Side-chain substitutions in a minibinder against a Bacteroidota thioesterase

A glycine in a target loop was the most distinctive residue of this site: lacking a side chain, it let a binder helix approach backbone to backbone. The target was a Bacteroidota thioesterase, or possibly one domain of it, and the binder had 63 residues in three helices. All structures and binding effects here were computed, not measured.

Target sequence: MYTAETIIRVRYSETDQMGYVYYGNYGQYYEVSRVEAMRNLGLPYKMVEEKGYIMPVVSMYVKYIKPAFYDDLLTLKTSIKELPNMRIKYDYEIFNEKKLLINYGETVHAFVKINVGKPFPAPEWLLEKLQPFF

Starting binder: MSFAERQLEQVLRVVKKHGLDSEEAKALFEFAQEMIEEYKNEGNDEVREFWEGLAEEVKKMMQ

Here is the predicted structure of the unmutated complex.
């Protein structure tokens, strides 16, 4: 499987007045994590777009274990556990500074070739980058 | 900004940069409608809202 990590610091704008991260903001953390995971794979999302693809979300699941707070340092972990075919699944884990798992989830995305407007199988250039990890 | 709004802005930026002809726009609209139907009774409103928004914006490109 392929796994990548990124570190963020929780910003004030991501929290309520009590300093708790908004439940809705964890999807943004997943986005940060998966974008960096793709970058580390050699496929920054801008490059995917330049190749004429979008990867719209098909499903999202979030499990909240413990809250995160303003100024927390979080480790965001993204894994791709299966070679994609028509869909790609990202698994996410978020750890606090005490290395406790505070959140996990998944997103599933389609591949859409813009100049066709329909779902397509995972592009060859993506499979080539992922293959060494499987 | 909501998850649905962020995703829609991101997708539309790419869609508009490439430019769709009427057949491509029709195809994407049909796919979005399929996704709306698939998620009709799911529990994830934000994913459904994204596809509804995409369908609405792409429909304008068909005209």
């Amino acid at each position: 499987m392929y796994t990548a990590e990124t570190i963020i610091r929780v910003r004030y704008s991501e929290t309520d007045q009590m300093g708790y991260v908004y439940y809705g903001n964890y999807g943004q953390y997943y986005e940060v994590s998966r974008v960096e995971a793709m970058r580390n794979l050699g496929l920054p999302y801008k490059m995917v777009e330049e190749k004429g693809y979008i990867m719209p979300v098909v499903s999202m699941y979030v499990k909240y274990i413990k809250p995160a707070f303003y100024d927390d340092l979080l480790t965001l972990k993204t894994s791709i556990k299966e070679l994609p075919n028509m869909r790609i699944k990202y698994d996410y884990e978020i750890f606090n500074e005490k290395k406790l798992l505070i959140n996990y989830g998944e997103t599933v995305h389609a591949f859409v070739k813009i100049n066709v407007g329909k779902p397509f199988p995972a592009p060859e250039w993506l499979l080539e980058k992922l293959q060494p990890f499987f | 900004m909501s998850f649905a709004e962020r995703q829609l802005e991101q997708v539309l930026r790419v869609v508009k940069k490439h430019g769709l002809d009427s057949e491509e726009a029709k195809a994407l609209f049909e796919f979005a409608q399929e996704m709306i139907e698939e998620y009709k009774n799911e529990g994830n409103d934000e994913v459904r809202e994204f596809w509804e928004g995409l369908a609405e914006e792409v429909k304008k490109m068909m005209q």

Each design was made from the parent sequence, meaning the best binder up to that point. All substitutions were in the binder, and target residues are always identified as such.

1. The first design changed valine 15 to tryptophan, glutamate 38 to aspartate and asparagine 44 to tyrosine. The prediction was reduced binding. In a binder loop, Asn44 had hydrogen-bonded to the backbone of target Met60, whereas tyrosine only rested against target Met60 and Val62. Position 15 still grazed target Ile114, and position 38 lost a marginal contact with target Arg87. The missing hydrogen bond was a plausible cause, though not an isolated one.

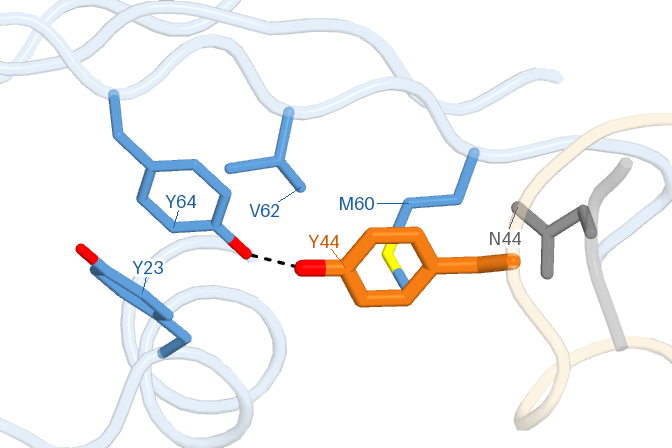
Asparagine 44 to tyrosine, with the old side chain gray, the new one orange, and target Tyr23, Met60, Val62 and Tyr64 blue. Throughout, dashed lines are the polar contacts of just the one model drawn; a bond that most other predictions lack is treated as absent in the text.

2. The binder was changed by arginine 13 to histidine, glutamate 24 to tyrosine and phenylalanine 31 to valine. What followed for predicted binding was severe impairment. Arg13 had formed a salt bridge with target Glu49, Glu24 had touched target Asn115, and Phe31 had covered target Val112 and Pro119. The variant could not be placed reliably, so lost charge pairing and lost hydrophobic bulk were only candidate explanations.

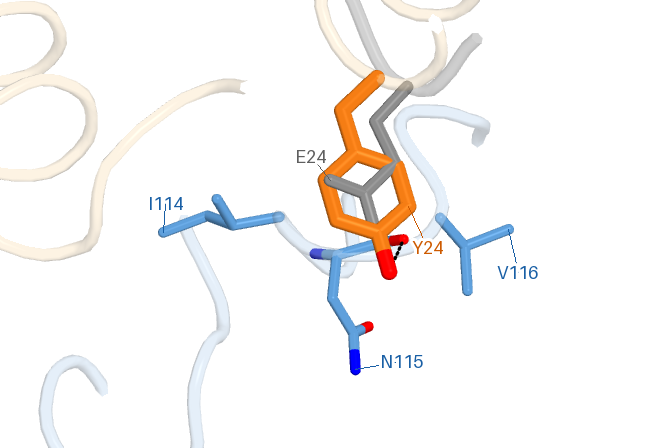
Glutamate 24 to tyrosine, beside target Ile114, Asn115 and Val116.

3. Predicted affinity after histidine 18 to tyrosine, phenylalanine 31 to methionine and asparagine 44 to alanine stood below that of the parent sequence. The hydrogen bond from position 18 moved from the backbone of target Glu49 to that of target Gly52. Met31 kept the ring's partners and reached target Lys118, which Ala27 stopped touching. Ala44 could not supply the hydrogen bond to target Met60, again a possible contributor.

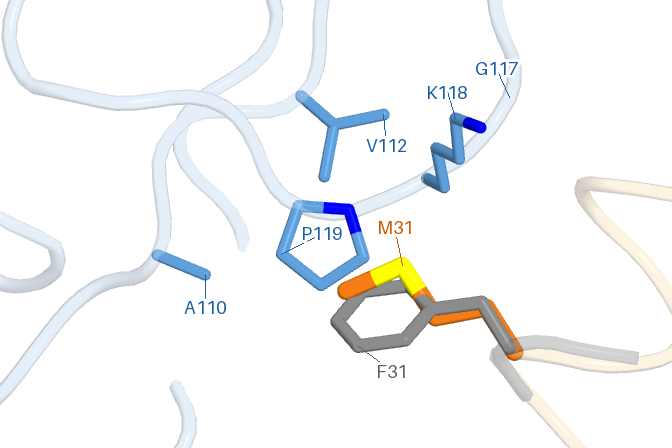
Phenylalanine 31 to methionine, near target Val112, Lys118 and Pro119.

4. Predicted affinity for the leucine 28 to glutamine variant went down. Leu28, in helix 2, had lain against target Gly117, their backbones hydrogen-bonded. No trustworthy arrangement emerged for the variant. Since glutamine offers the same backbone, its polar side chain was the likelier problem.

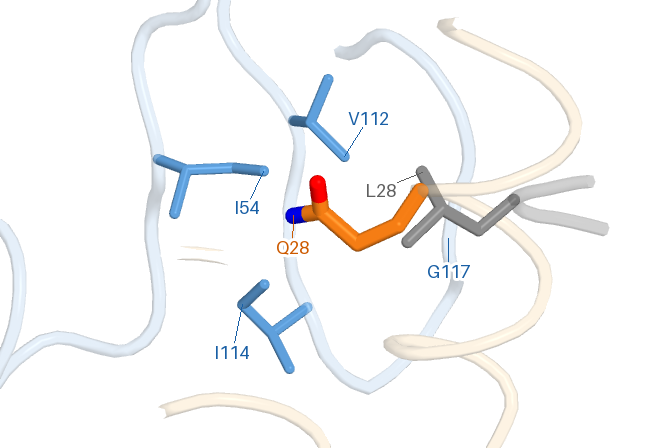
Leucine 28 to glutamine, overlaid on the parent's pose, with target Ile54, Val112, Ile114 and Gly117.

5. This design combined histidine 18 to valine, phenylalanine 31 to isoleucine and valine 47 to isoleucine. The predicted effect was weaker binding. Valine could not replace His18's hydrogen bond to target Glu49, position 31 lost its ring, and position 47, previously against target Val57, Val58 and Ser59, grew bulkier. The modelled complex was too uncertain to show which mattered.

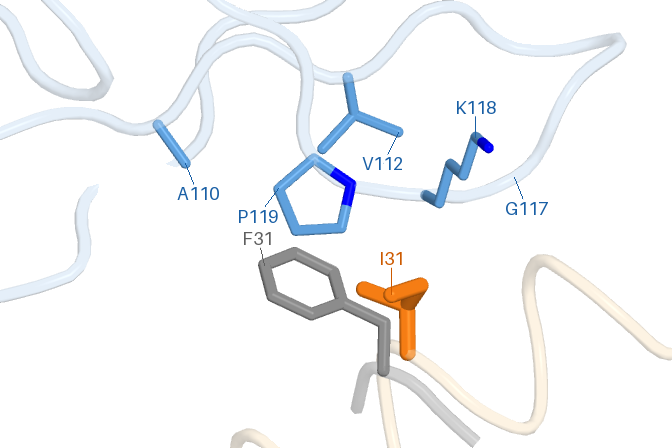
Phenylalanine 31 to isoleucine, near target Ala110, Val112 and Pro119.

6. Changing asparagine 44 to glutamate had no net effect on predicted binding. Glu44 kept a hydrogen bond to the backbone of target Met60 and added packing against that residue and target Ser59. Together with the tyrosine and alanine variants, this suggested that the bond mattered more than extra contact.

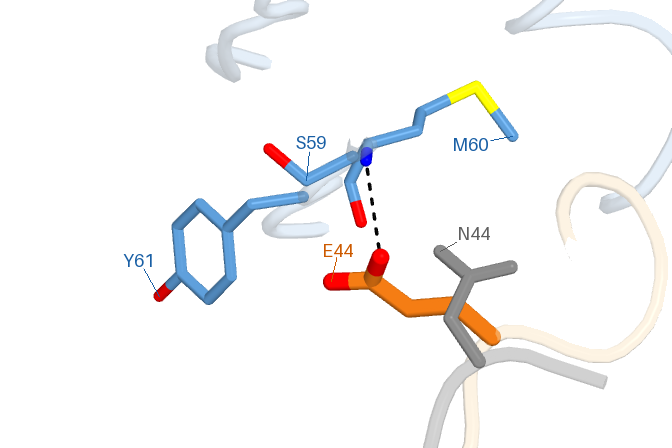
Asparagine 44 to glutamate, beside target Ser59, Met60 and Tyr61.

7. Computed affinity after glutamate 24 to tryptophan stood about level with that of the parent sequence. Where glutamate had touched target Asn115, tryptophan spread across target Ile114, Asn115 and Val116 and hydrogen-bonded to the backbone of the first. The contacts did not explain why this brought no gain.

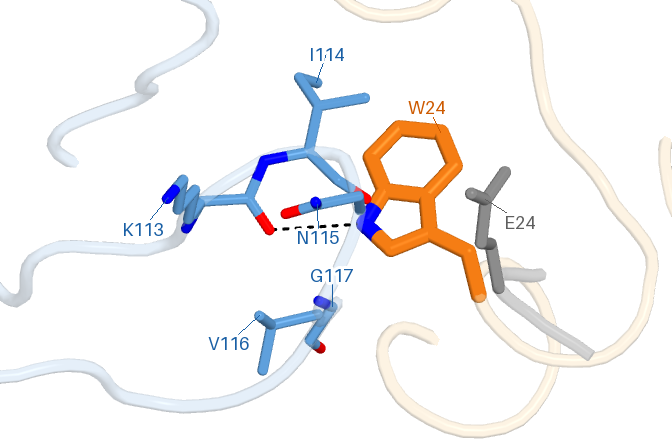
Glutamate 24 to tryptophan, along target Lys113 through Gly117.

8. Predicted affinity for the variant with arginine 6 to serine, glutamine 7 to leucine and valine 14 to glutamate fell sharply. In helix 1, Arg6 had met target Gln28, Gln7 target Val57, and Val14 target Glu49 and Ile54. A new negative charge beside an acid and a hydrophobic side chain may have been costly, but no dependable structure was available to support this.

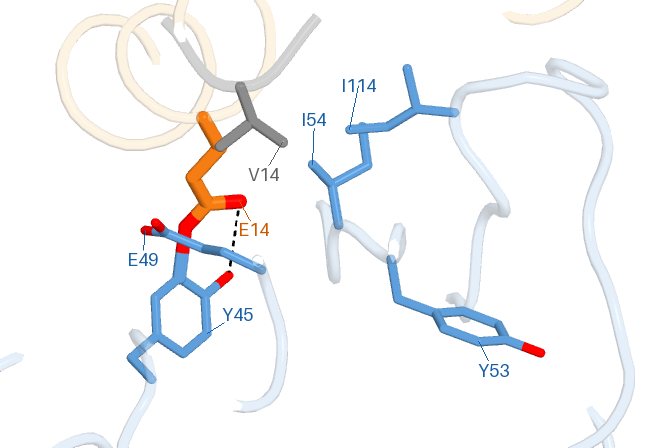
Valine 14 to glutamate, near target Tyr45, Glu49 and Ile54.

9. Next came tyrosine 39 to phenylalanine. The prediction was essentially unchanged binding. Removing the hydroxyl eliminated a hydrogen bond to the backbone of target Val58, while the ring stayed against that residue. The bond may barely have repaid the cost of taking both polar partners out of water.

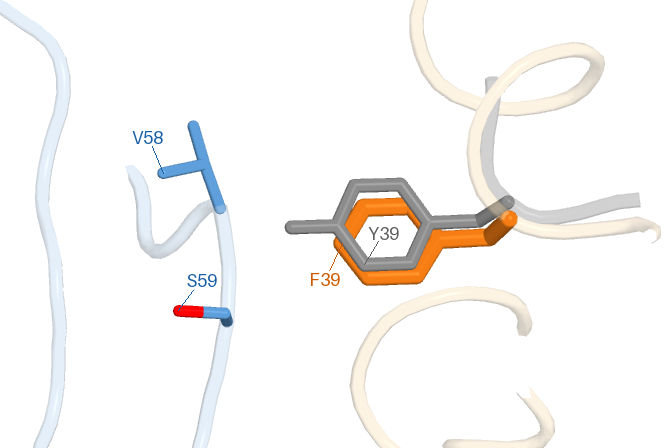
Tyrosine 39 to phenylalanine, beside target Val58 and Ser59.

10. The binder was changed by glutamate 24 to aspartate, phenylalanine 31 to methionine and glutamate 38 to asparagine. No net effect on computed binding followed. Asp24 added target Val116, Met31 retained target Val112 and Pro119, and Asn38 made no lasting contact. Helix 1 also gained contacts, including a hydrogen bond from His18 to the backbone of target Glu50. Methionine thus seemed tolerable at position 31, shifting suspicion in design 3 toward positions 18 and 44.

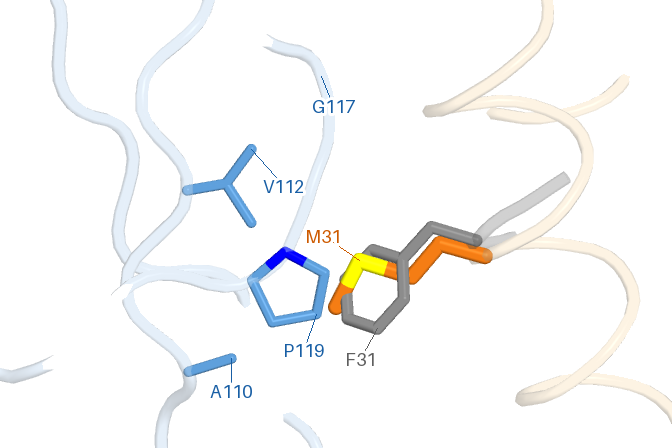
Phenylalanine 31 to methionine, with target Ala110, Val112, Gly117 and Pro119.

11. Predicted affinity after phenylalanine 3 to isoleucine stood below that of the parent sequence. The ring had lain across target Val57 and Met60, whereas isoleucine only brushed target Gly24. Further along helix 1, Arg13 lost its salt bridge to target Glu49. Hydrophobicity alone was apparently insufficient without the ring's reach.

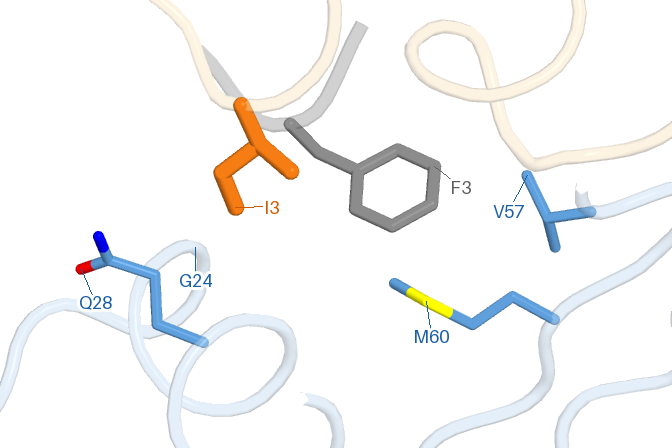
Phenylalanine 3 to isoleucine, near target Gly24, Gln28, Val57 and Met60.

12. Modelled affinity for the variant with glutamine 7 to leucine, arginine 13 to glutamate and phenylalanine 29 to leucine dropped steeply. Gln7 had touched target Val57, while Phe29 had no regular target partner. Reversing the charge at position 13 could have turned attraction to target Glu49 into repulsion. However, the binder's placement was unresolved, and Leu7, shared with design 8, was also suspect.

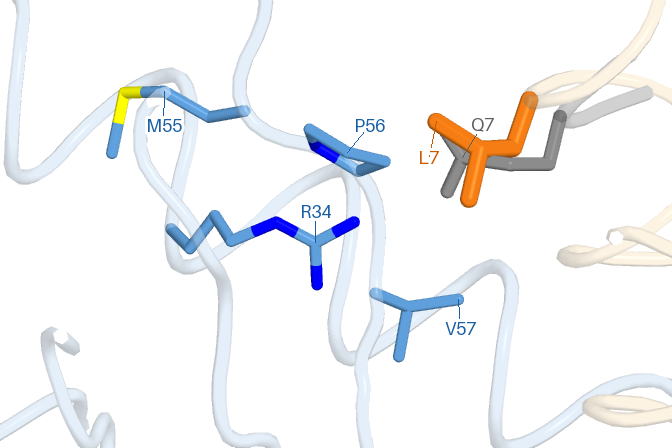
Glutamine 7 to leucine, overlaid on the parent's pose, with target Arg34, Met55, Pro56 and Val57.

13. This design changed leucine 20 to methionine. The prediction was enhanced binding. Both side chains reached from a binder loop to target Ile114. Elsewhere, Glu24 gained contact with target Val116, and Tyr39 a hydrogen bond to the backbone of target Ser59. Flexible methionine may have let the binder settle more comfortably. This design became the parent sequence.

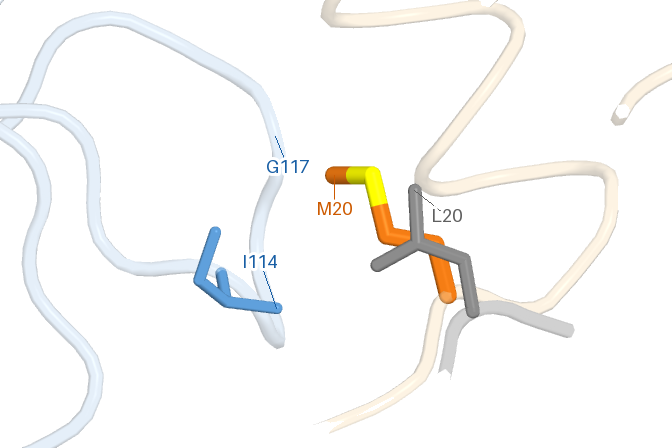
Leucine 20 to methionine, beside target Ile114 and Gly117.

14. The binder was changed by glutamate 24 to tyrosine, leucine 28 to valine and phenylalanine 31 to leucine. A large impairment of predicted binding followed. These helix 2 positions had lined the target stretch from Ala110 to Pro119. Smaller side chains at 28 and 31 may have loosened that fit, and valine suits helices poorly, but the variant yielded no reliable complex.

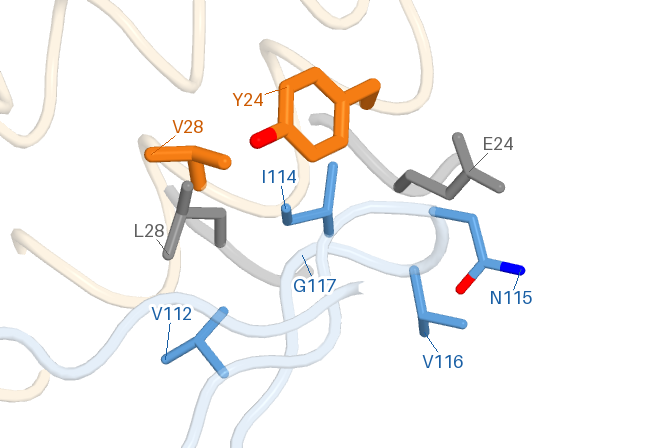
Glutamate 24 to tyrosine and leucine 28 to valine, near target Val112 and Ile114 through Gly117.

15. Predicted affinity after tyrosine 39 to phenylalanine, now alongside Met20, stood roughly level with that of the parent sequence. Hydrogen bonds to the backbones of target Val58 and Ser59 disappeared, leaving only packing against the former. Once more, the ring appeared sufficient. Tyrosine was retained.

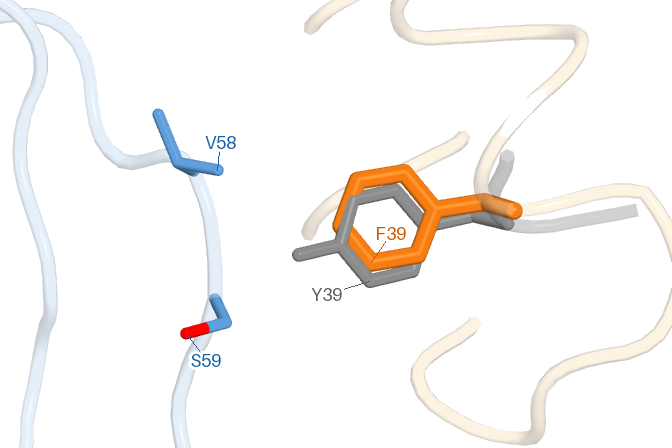
Tyrosine 39 to phenylalanine, with target Val58 and Ser59.

16. Predicted affinity for the variant with serine 2 to threonine, valine 11 to isoleucine and glutamate 24 to proline went up. Position 2 still had no consistent partner, and Pro24 kept target Asn115 and Val116. Ile11 extended valine's contact with target Ile54 to target Pro56. Phe3 gained target Gly27, and target Val57 exchanged Val47 for Phe50 as a binder partner. Fuller hydrophobic packing or a stiffer start to helix 2 could have helped, but neither was isolated. All three substitutions were carried forward.

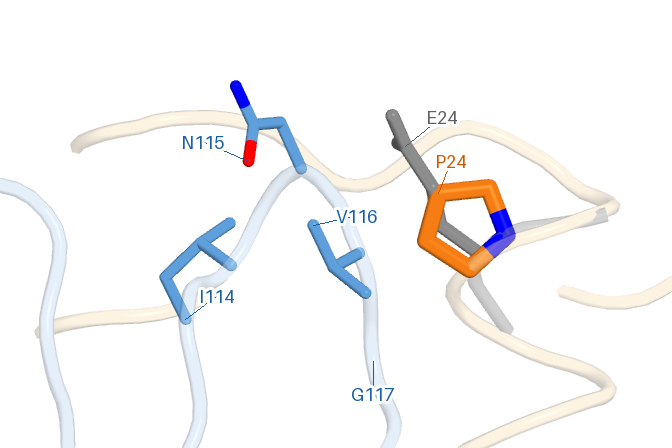
Glutamate 24 to proline, along target Ile114 through Gly117.

17. Next came isoleucine 11 to glutamate. The prediction was greatly reduced binding. Glu11 still lay against target Ile54 and Pro56, while Gln7 switched its hydrogen bond from target Glu31 to target Arg34. The likely cost was burying a carboxylate against nonpolar side chains that could not replace its surrounding water.

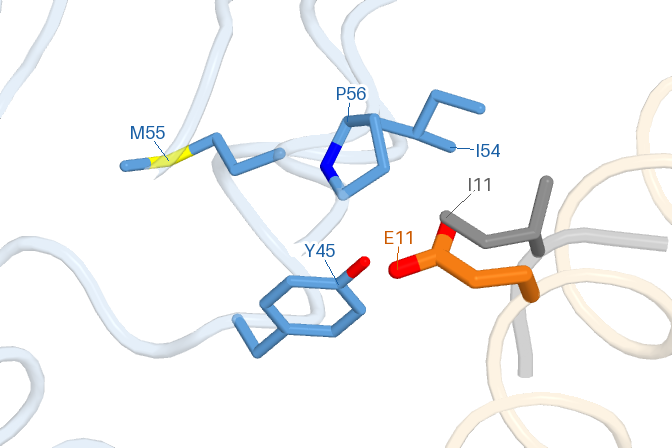
Isoleucine 11 to glutamate, near target Tyr45, Ile54, Met55 and Pro56.

Design 16 was the best overall, predicted to bind far better than the start. It carried serine 2 to threonine, valine 11 to isoleucine, leucine 20 to methionine and glutamate 24 to proline.

Final binder: MTFAERQLEQILRVVKKHGMDSEPAKALFEFAQEMIEEYKNEGNDEVREFWEGLAEEVKKMMQ

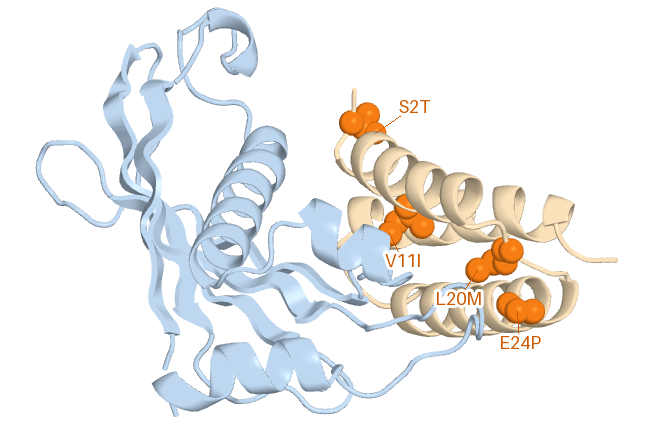
The final complex, with the target pale blue, the binder pale orange, and side chains differing from the start as orange spheres.

The predictions favored a largely hydrophobic binding face: phenylalanine at 3 against target Val57 and Met60, a nonpolar residue such as isoleucine at 11 against target Ile54 and Pro56, methionine at 20 against target Ile114, and leucine at 28 against target Gly117. Position 31 accepted phenylalanine or methionine, and position 39 either tyrosine or phenylalanine. Met35, Phe50 and Trp51 also covered target Pro56 through Val58 but were never varied.

Less certainly, the predictions favored keeping Arg13 opposite target Glu49, and side chains at 18 and 44 that hydrogen-bonded to the target backbone. Position 24 tolerated varied chemistry. The clearest things to avoid were glutamate at 11, glutamine at 28 and isoleucine at 3. Acids at 13 or 14, leucine at 7, tyrosine at 24 and branched side chains at 31 were also disfavored, although each was seen only alongside other substitutions.